# Mutating a minibinder against a Kazal-like protein

The target is a Kazal-like domain-containing protein from Stomoxys calcitrans.

Target sequence: MTNLYKPFLLVIFAASVLSASYSSYPSEYDPCLAQRRCSFEEFIVRAVDNNKQCLLFRNDCLFLNEVCARRANNQPALEKVEPEACRCTDICPAIHKPVCGEHGGVYTTFPNSCTMNSMACRQNKSLTKVNRAKCQRKCPDSCPGVYSPVCAEYNGAYSTFSNMCTLNMMSCELDKTFMLAHEGACTETANDNFVSIQ

Starting binder sequence: MTFMEQVKELFLQGNLSPEEKRAVMRRLLEIMEEAGISPEDVEAVRRNIESGELIYEDIHLQVIGIIRRYEEAGLLNPDPAN

In silico complex, binder last:
């Protein structure tokens, strides 16, 4: 007789477990559970930190990403403000901790985050902090293998470049302006190719 | 001077004779070795020097590009004293 209602209790318990697991979706309303890729649409969100510096975010998505980053690092919360309450900071520390700011595909280096945020506020533009490598101007990595030589001059010295791309690449690498003297090599011979092995 | 600065200054001497260009290319190989550039990359430049397929200016630009890539990756040896 003791075994007859154990099957009923198991059935009831199994049904309850299935119902619980079916309804156990994670809270989708916690904005910090997932990292977001934010759109490029600009709907400026203004916020202040506990230092009263006004920060401009490109949109609400980037604002929420910063809120979540601050929570993860135990940093002071941000408070959204109306445009009239956004007062730009004029005084920044002379700390050298460079940051790279992005606006509209243009990258600019700033001495520190305070200076970047101050500029953004005064220009009424959002600046998004990005990887510092993005602000490093990079010369071309390669040129086509086309031999269409040009002769260029710098500081009284003449150099042959294999094409206009290699002229521009060297000018970029040296941070010097090589002036095109004429098309064709500076000399008609390729004797400069011969080398001695050390 | 940094390794990159040494390489750039060698190009900026200007108006080099063919013999002087050969001496510079020999010095570029030495700088690459001192800078800790891998033997494979040094030999690629040496082969281009030996083959005559590239003009002096292209070889110099190749060396600058290699040193820049190592510098950006943090792979260069410490800069030499003076």
């Amino acid at each position: 007789m003791t075994n007859l209602y154990k099957p009923f209790l198991l059935v009831i318990f199994a049904a309850s477990v299935l119902s619980a697991s079916y309804s156990s979706y994670p809270s989708e309303y916690d904005p910090c559970l997932a990292q977001r890729r934010c759109s490029f649409e600009e709907f400026i969100v203004r916020a202040v930190d506990n230092n009263k510096q006004c920060l401009l975010f490109r949109n609400d998505c980037l604002f929420l990403n910063e809120v979540c980053a601050r929570r993860a690092n135990n940093q002071p919360a941000l408070e959204k403000v109306e445009p009239e309450a956004c007062r730009c900071t004029d005084i920044c520390p002379a700390i050298h901790k460079p940051v790279c700011g992005e606006h509209g595909g243009v990258y600019t280096t700033f001495p520190n985050s305070c200076t970047m945020n101050s500029m953004a506020c005064r220009q009424n533009k959002s600046l998004t902090k990005v990887n510092r490598a993005k602000c490093q101007r990079k010369c071309p990595d390669s040129c086509p293998g086309v031999y269409s030589p040009v002769c260029a001059e710098y500081n009284g010295a003449y150099s042959t470049f294999s094409n206009m791309c290699t002229l521009n690449m060297m000018s970029c690498e040296l941070d010097k302006t090589f002036m095109l003297a004429h098309e064709g090599a500076c000399t008609e011979t390729a004797n400069d190719n011969f080398v001695s092995i050390q | 001077m940094t390794f990159m600065e040494q390489v750039k200054e060698l190009f900026l001497q200007g108006n080099l004779s063919p013999e002087e260009k050969r001496a510079v290319m020999r010095r570029l190989l030495e700088i690459m070795e001192e800078a800790g550039i891998s033997p494979e990359d040094v030999e690629a430049v040496r082969r281009n020097i030996e083959s005559g397929e590239l003009i002096y200016e292209d070889i110099h630009l190749q060396v600058i590009g290699i040193i820049r890539r190592y510098e950006e990756a943090g792979l260069l040896n410490p800069d030499p004293a003076n």

Every structure and every gain or loss described here is computed, not measured.

## Step 1. Tyr56→Phe + Glu57→Gln

The starting binder is the first parent, the design against which a variant is compared. In its fourth helix, Tyr56 grazes target Asn193 and Glu57 packs against target Thr160.

This variant is predicted to bind less tightly than the parent, which is kept. Phe56 still only grazes Asn193, while the uncharged Gln57 trades Thr160 for target Ser159 and Phe161. The contacts do not explain the decline.

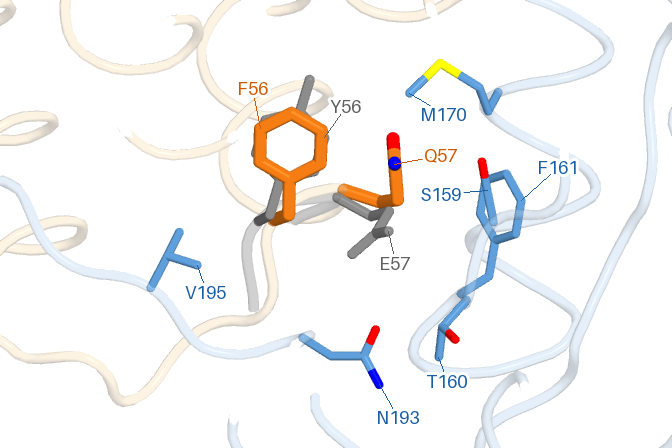
Glu57→Gln and Tyr56→Phe, with old side chains in gray, new ones in orange and target residues, including Ser159, Thr160, Phe161 and Asn193, in blue. Dashes in these pictures mark polar contacts in a single prediction; the discussion ignores those that don't recur across predictions.

## Step 2. Arg46→Ser + Ile49→Gln + Glu72→Tyr

In helix 3, Arg46 has no lasting target contact and Ile49 brushes target Val195. Glu72, in helix 4, brushes target Lys138.

Bearing these mutations, the binder is predicted to bind far less strongly. No reliable pose emerges, though a polar residue at 49 might weaken the binder's own hydrophobic packing.

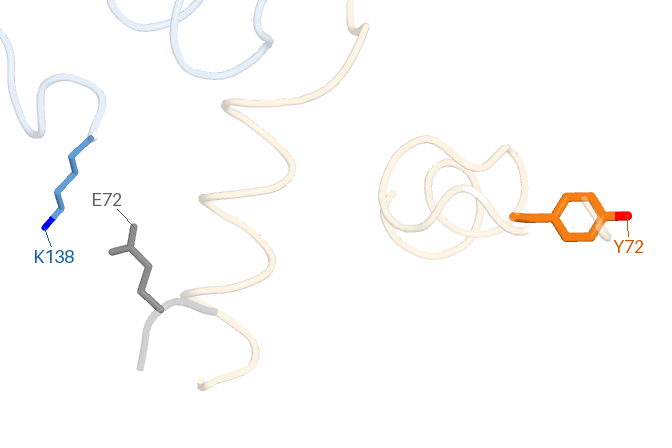
Glu72→Tyr beside target Lys138, overlaid on the parent's pose.

## Step 3. Leu12→Thr + Gly14→Asp + Glu72→Asp

In the loop after helix 1, Leu12 packs against target Tyr154, Leu174 and Lys176, and Gly14 grazes target Ala157. Glu72 lies near target Lys138.

On this prediction, the mutations would make binding weaker. Asp14 packs on Ala157, and Asp72 gains a salt bridge to target Lys134 and a hydrogen bond to target Tyr107. Thr12, however, loses all the leucine's contacts, which may outweigh these gains.

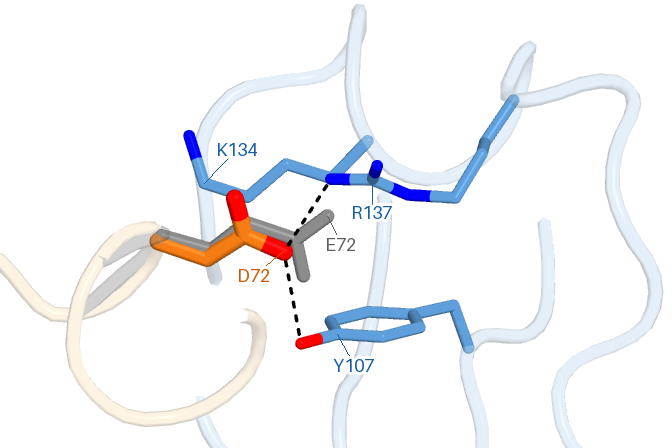
Glu72→Asp with target Tyr107, Lys134 and Arg137.

## Step 4. Tyr56→Phe + Asp58→Tyr

Tyr56 lightly touches target Asn193, and nearby Asp58 hydrogen-bonds to target Ser162.

The computed verdict is detrimental. Phe56 gains a backbone hydrogen bond with Asn193, but Tyr58 gives up the Ser162 bond and rests on target Thr166. A bulky ring is probably a poor substitute for a short hydrogen-bond acceptor here.

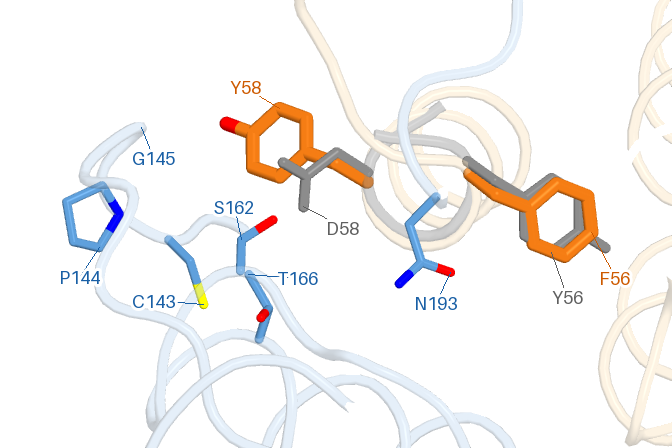
Asp58→Tyr and Tyr56→Phe near target Ser162, Thr166 and Asn193.

## Step 5. Gly14→Gln + Ile55→Thr

Gly14 skims target Ala157. Ile55, in the loop before helix 4, packs against target Thr160, Phe161, Ser162 and Asn193.

The predicted outcome is a loss of affinity. Gln14 hydrogen-bonds to the backbone of target Tyr154, but binder Asn15 loses a hydrogen bond. Thr55 packs only against target Asn193 and Phe194, and seems too short and polar to cover the Thr160–Phe161 strand.

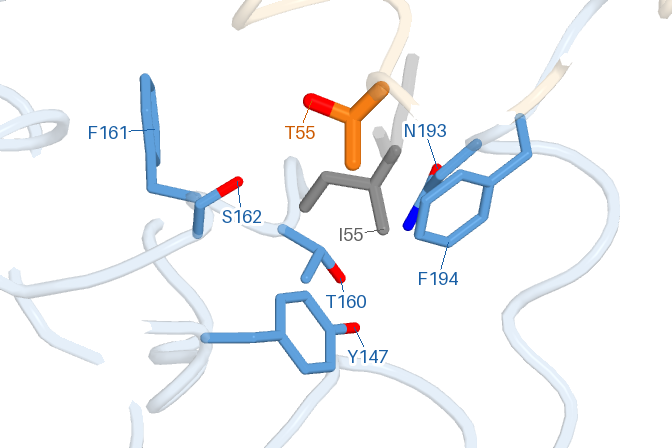
Ile55→Thr with target Thr160, Phe161, Ser162, Asn193 and Phe194.

## Step 6. Arg27→Leu + Tyr56→Trp

Arg27, in helix 2, makes no persistent target contact, and Tyr56 only grazes target Asn193.

With this pair, the binder is expected to bind less tightly than the parent. Neither new residue holds the target. The pose shifts, and binder Asn15 loses its hydrogen bonds to the backbone of target Gly156 and Tyr158, a plausible cost.

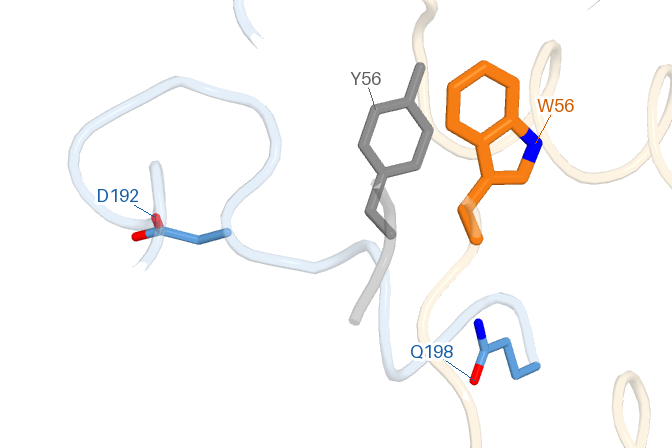
Tyr56→Trp with target Asp192 and Gln198.

## Step 7. Gly14→Val + Leu54→Asn + Asp58→Asn

Gly14 brushes target Ala157, loop residue Leu54 has no regular partner, and Asp58 hydrogen-bonds to target Ser162.

With these mutations, the binder is expected to bind much less strongly, and the starting design remains the parent. The pose is too uncertain to interpret. Valine may strain a loop built around glycine, or position 58 may need its charge.

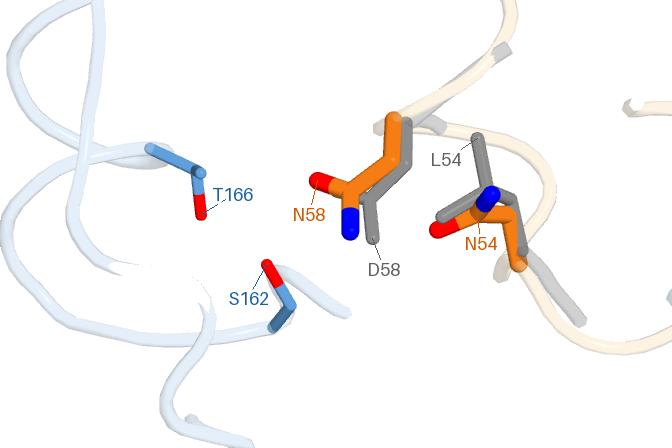
Asp58→Asn and Leu54→Asn overlaid on the parent's pose, with target Ser162 and Thr166.

## Step 8. Phe11→Asn + Leu54→Lys + Ile55→Leu

Loop residue Phe11 packs against target Phe161, Met170, Leu174 and Phe178. Leu54 has no stable contact, while Ile55 covers target Thr160 to Ser162 and Asn193.

On this prediction, binding would be stronger, and the variant becomes the parent. The pose shifts: Asn11 retains only Leu174, and binder Leu12 loses its packing. In return, Lys54 forms a backbone hydrogen bond with target Val195, and Leu55 adds target Phe194 to the isoleucine's contacts. A better grip on the target's C-terminal tail may be responsible, though no single mutation can be credited.

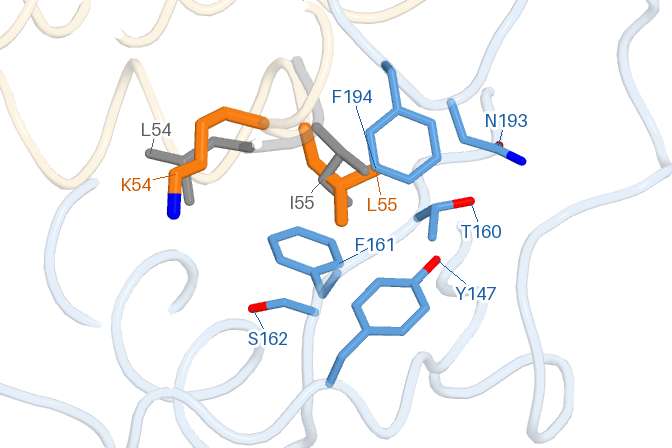
Ile55→Leu and Leu54→Lys with target Thr160, Phe161, Ser162, Asn193 and Phe194.

## Step 9. Lys8→His + Asn11→Gln + Leu55→Met

Lys8, in helix 1, forms a salt bridge with target Glu173 and hydrogen-bonds to its backbone. Lys8 and Asn11 both touch target Leu174, and Leu55 lies between the target's strand and tail.

The modelled verdict is strongly detrimental. Gln11 adds target Met170, and Met55 adds target Tyr147, but His8 loses both polar links to Glu173. Histidine, shorter and mostly uncharged, probably cannot stand in for lysine.

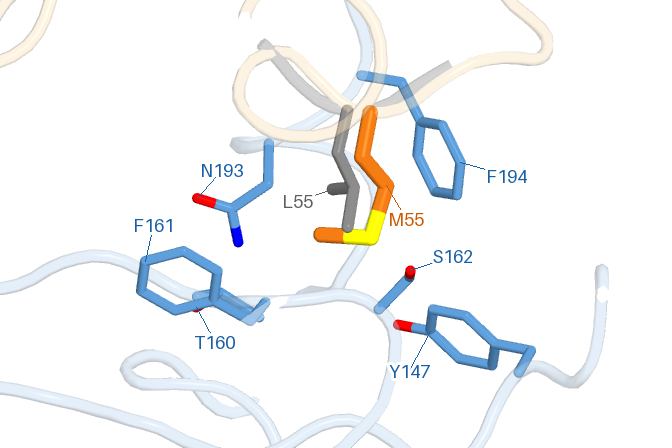
Leu55→Met with target Tyr147, Thr160, Phe161 and Phe194.

## Step 10. Ser51→Glu + Tyr56→His + Leu61→Lys

Ser51, in helix 3, has no lasting contact, and Tyr56 now rests on target Val195. Leu61, in helix 4, packs against Thr166, Met169 and Met170 of a target helix.

A large loss of affinity is predicted, with no dependable pose. One likely cause is the charge that Lys61 brings to a largely nonpolar patch.

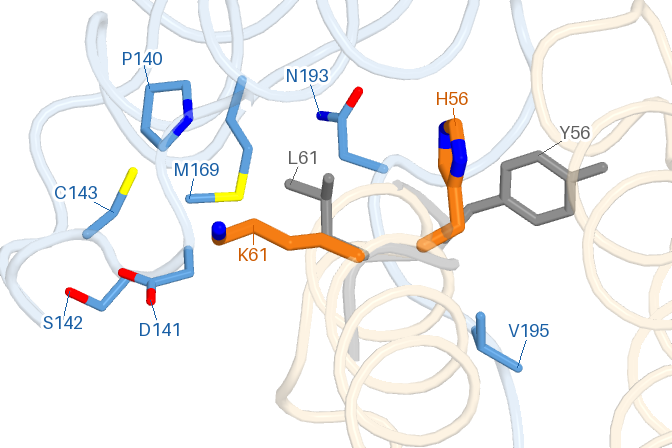
Leu61→Lys and Tyr56→His overlaid on the parent's pose, with target Met169, Asn193 and Val195.

## Step 11. Arg22→Lys + Ile64→Leu

Arg22, in helix 2, packs on target Gln198 and hydrogen-bonds to its backbone. Ile64, in helix 4, packs on target Glu173.

This variant is predicted to bind less tightly than the parent. Lys22 moves to target Ser196 and Ile197 without the hydrogen bond, and Leu64 only brushes target Met170 and Glu173. Arginine's reach and isoleucine's shape may both matter.

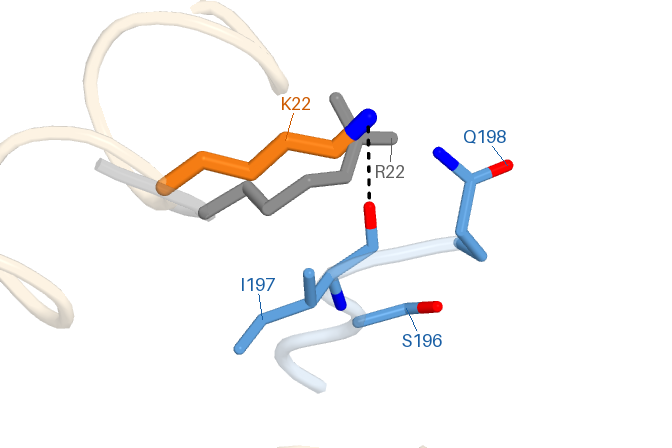
Arg22→Lys with target Ser196, Ile197 and Gln198.

## Step 12. Asn11→Gln + Glu53→Ala + Leu61→Val

Asn11 touches target Leu174, loop residue Glu53 grazes target Phe194, and Leu61 covers target Thr166, Met169 and Met170.

Carrying these mutations, the binder is predicted to bind far less strongly, and its placement is uncertain. Valine may be too short for the methionine patch. Gln11, present in step 9 as well, is another suspect.

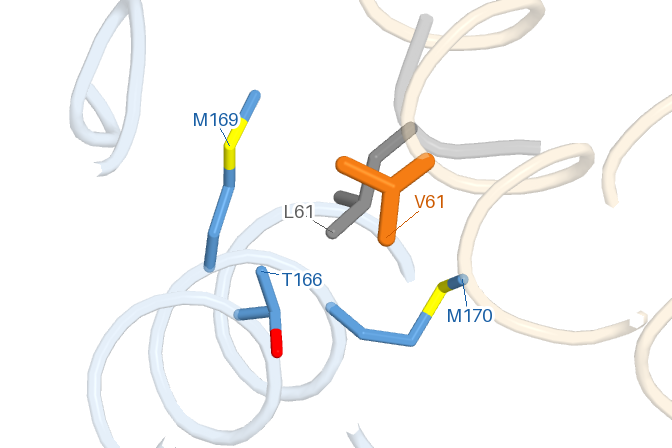
Leu61→Val with target Thr166, Met169 and Met170.

## Step 13. Lys21→Arg + Arg22→Asn + Arg68→Lys

Lys21, in helix 2, makes a salt bridge and a hydrogen bond with target Asp192. Arg22 holds target Gln198, and Arg68, in helix 4, pairs with target Glu173.

On this prediction, binding would be weaker. Lys68 keeps its salt bridge, and Arg21 trades its own for a hydrogen bond to target Asn191. Asn22 loses contact altogether, again suggesting that this position favors arginine.

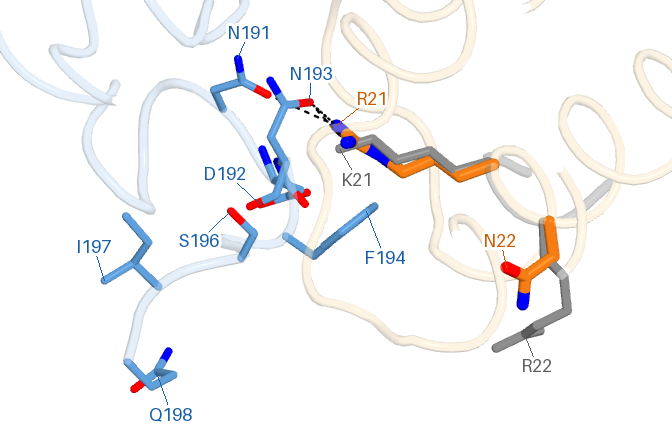
Lys21→Arg and Arg22→Asn with target Asn191, Asp192 and Gln198.

## Step 14. Lys8→Arg + Asp58→Gln + Ile64→Met

Lys8 and Ile64 both meet target Glu173, and Asp58 hydrogen-bonds to target Ser162.

The computed verdict is markedly detrimental. Arg8 preserves the salt bridge, and Met64 spreads onto target Met170 and Leu174, but Gln58 touches Ser162 without bonding. That loss may contribute, since every replacement of Asp58 accompanies a decline, though the contacts hardly explain so large a drop.

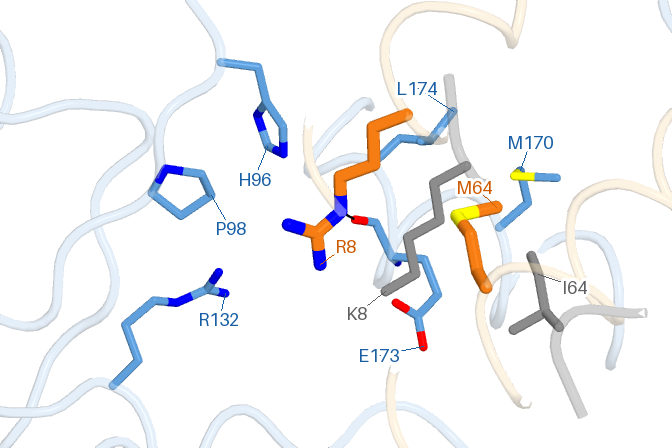
Lys8→Arg and Ile64→Met with target Met170, Glu173 and Leu174.

## Step 15. Glu50→Leu + Tyr56→Thr + Glu57→Trp

Glu50, in helix 3, grazes target Ile197, and Tyr56 rests on target Val195. Glu57 hydrogen-bonds to target Ser159 and packs on target Phe161.

The predicted outcome is a loss of affinity. Yet Leu50 packs on target Ile197 and Gln198, Thr56 keeps Val195, and Trp57 reaches target Met170, Leu174 and Phe178. The pose shifts, so the large ring may win its contacts by disturbing the overall fit.

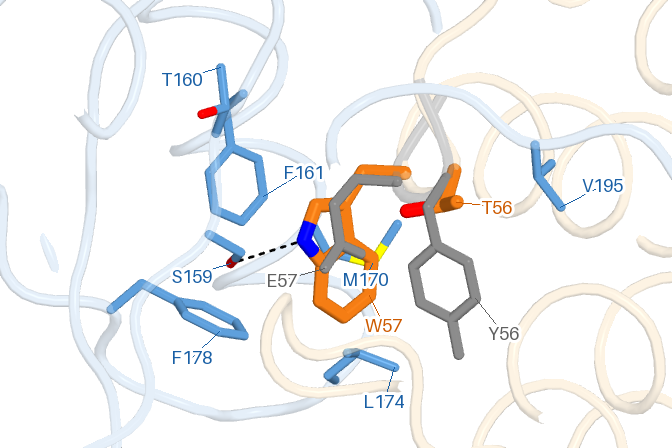
Glu57→Trp and Tyr56→Thr with target Phe161, Met170, Leu174, Phe178 and Val195.

## Step 16. Glu53→Leu + Lys54→His + Leu55→Val

Glu53 brushes target Phe194, and Lys54 bonds backbone to backbone with target Val195. Leu55 spans target Thr160 to Ser162, Asn193 and Phe194.

This variant is expected to bind less tightly, so the step 8 design remains the parent. Leu53 and His54 reproduce the old contacts, but Val55 keeps only Ser162 and Phe194. Like threonine, valine appears too short to reach the strand.

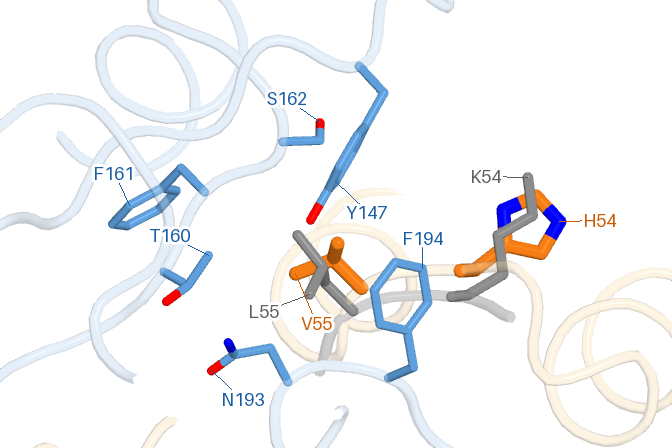
Leu55→Val and Lys54→His with target Thr160, Phe161, Ser162 and Phe194.

## Step 17. Lys21→Arg + Val24→Gln + Glu57→Ser

Lys21 pairs with target Asp192, while Val24, also in helix 2, has no regular contact. Glu57 meets target Ser159 and Phe161.

Bearing these mutations, the binder is predicted to bind more strongly and becomes the parent. Arg21 only grazes target Asn191, and Gln24 stays clear of the target. Ser57 keeps Phe161 and hydrogen-bonds to the backbone of target Thr160, while binder His60 gains target Met170. The small serine may let helix 4 settle closer, although its effect is not isolated.

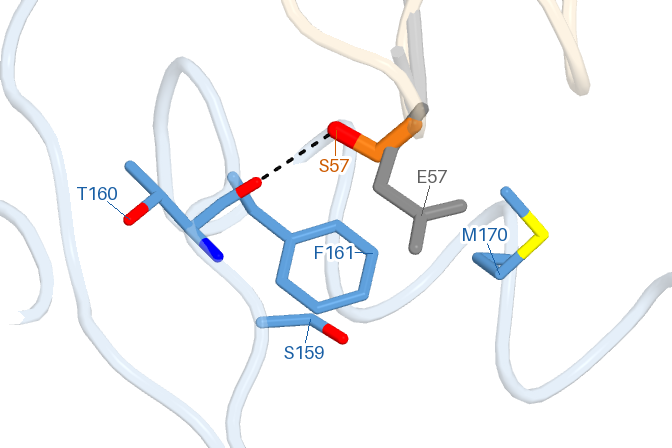
Glu57→Ser with target Ser159, Thr160, Phe161 and Met170.

## Step 18. Met25→Gly + Tyr56→Gln

Met25, in helix 2, skims target Ile197, and Tyr56 now packs against target Asn193 and Phe194.

The modelled verdict is beneficial, and both mutations are kept. Gln56 retains that packing and adds hydrogen bonds to the backbone of target Asn191 and Asp192. Gly25 barely meets the target, but binder Leu12 now packs on Phe194. Removing bulk may make room for the tail while glutamine secures its backbone.

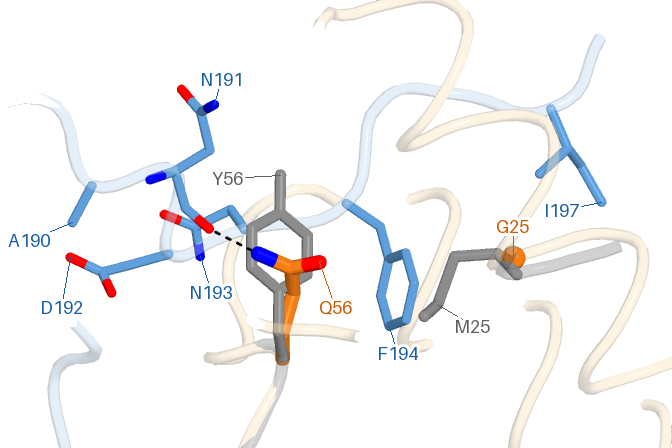
Tyr56→Gln and Met25→Gly with target Asn191, Asp192, Asn193, Phe194 and Ile197.

## What the predictions favor

The best design combines the mutations of steps 8, 17 and 18. It is predicted to bind far better than the starting binder, with a confidently modelled interface.

Final binder sequence: MTFMEQVKELNLQGNLSPEERRAQGRRLLEIMEEAGISPEDVEAVRRNIESGEKLQSDIHLQVIGIIRRYEEAGLLNPDPAN

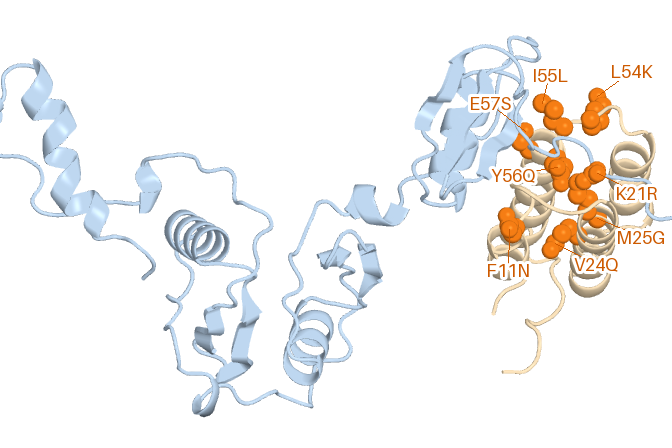
The final complex, with the target in pale blue, the binder in pale orange and side chains that differ from the start as orange spheres.

Because mutations always come in groups, each preference is an inference. Against the target's helix, the predictions favor binder Leu61 on Thr166, Met169 and Met170, with Lys8, Ile64 and Arg68 around Glu173. Along the target's strand, they favor leucine at binder position 55, a small polar serine at 57, and aspartate at 58 to bond with Ser162.

The target's tail appears to want both nonpolar cover and hydrogen bonds. Binder Leu12, Leu28, Ile49 and Ile59 surround its Phe194, Gln56 bonds to its backbone, and Arg22 lies along Val195 to Ile197.

The predictions argue against shortening the side chain at binder positions 22, 55 or 61, placing a charge at 61, and putting bulky rings at 57 or 58. Extra contacts seldom seem to repay the loss of these interactions.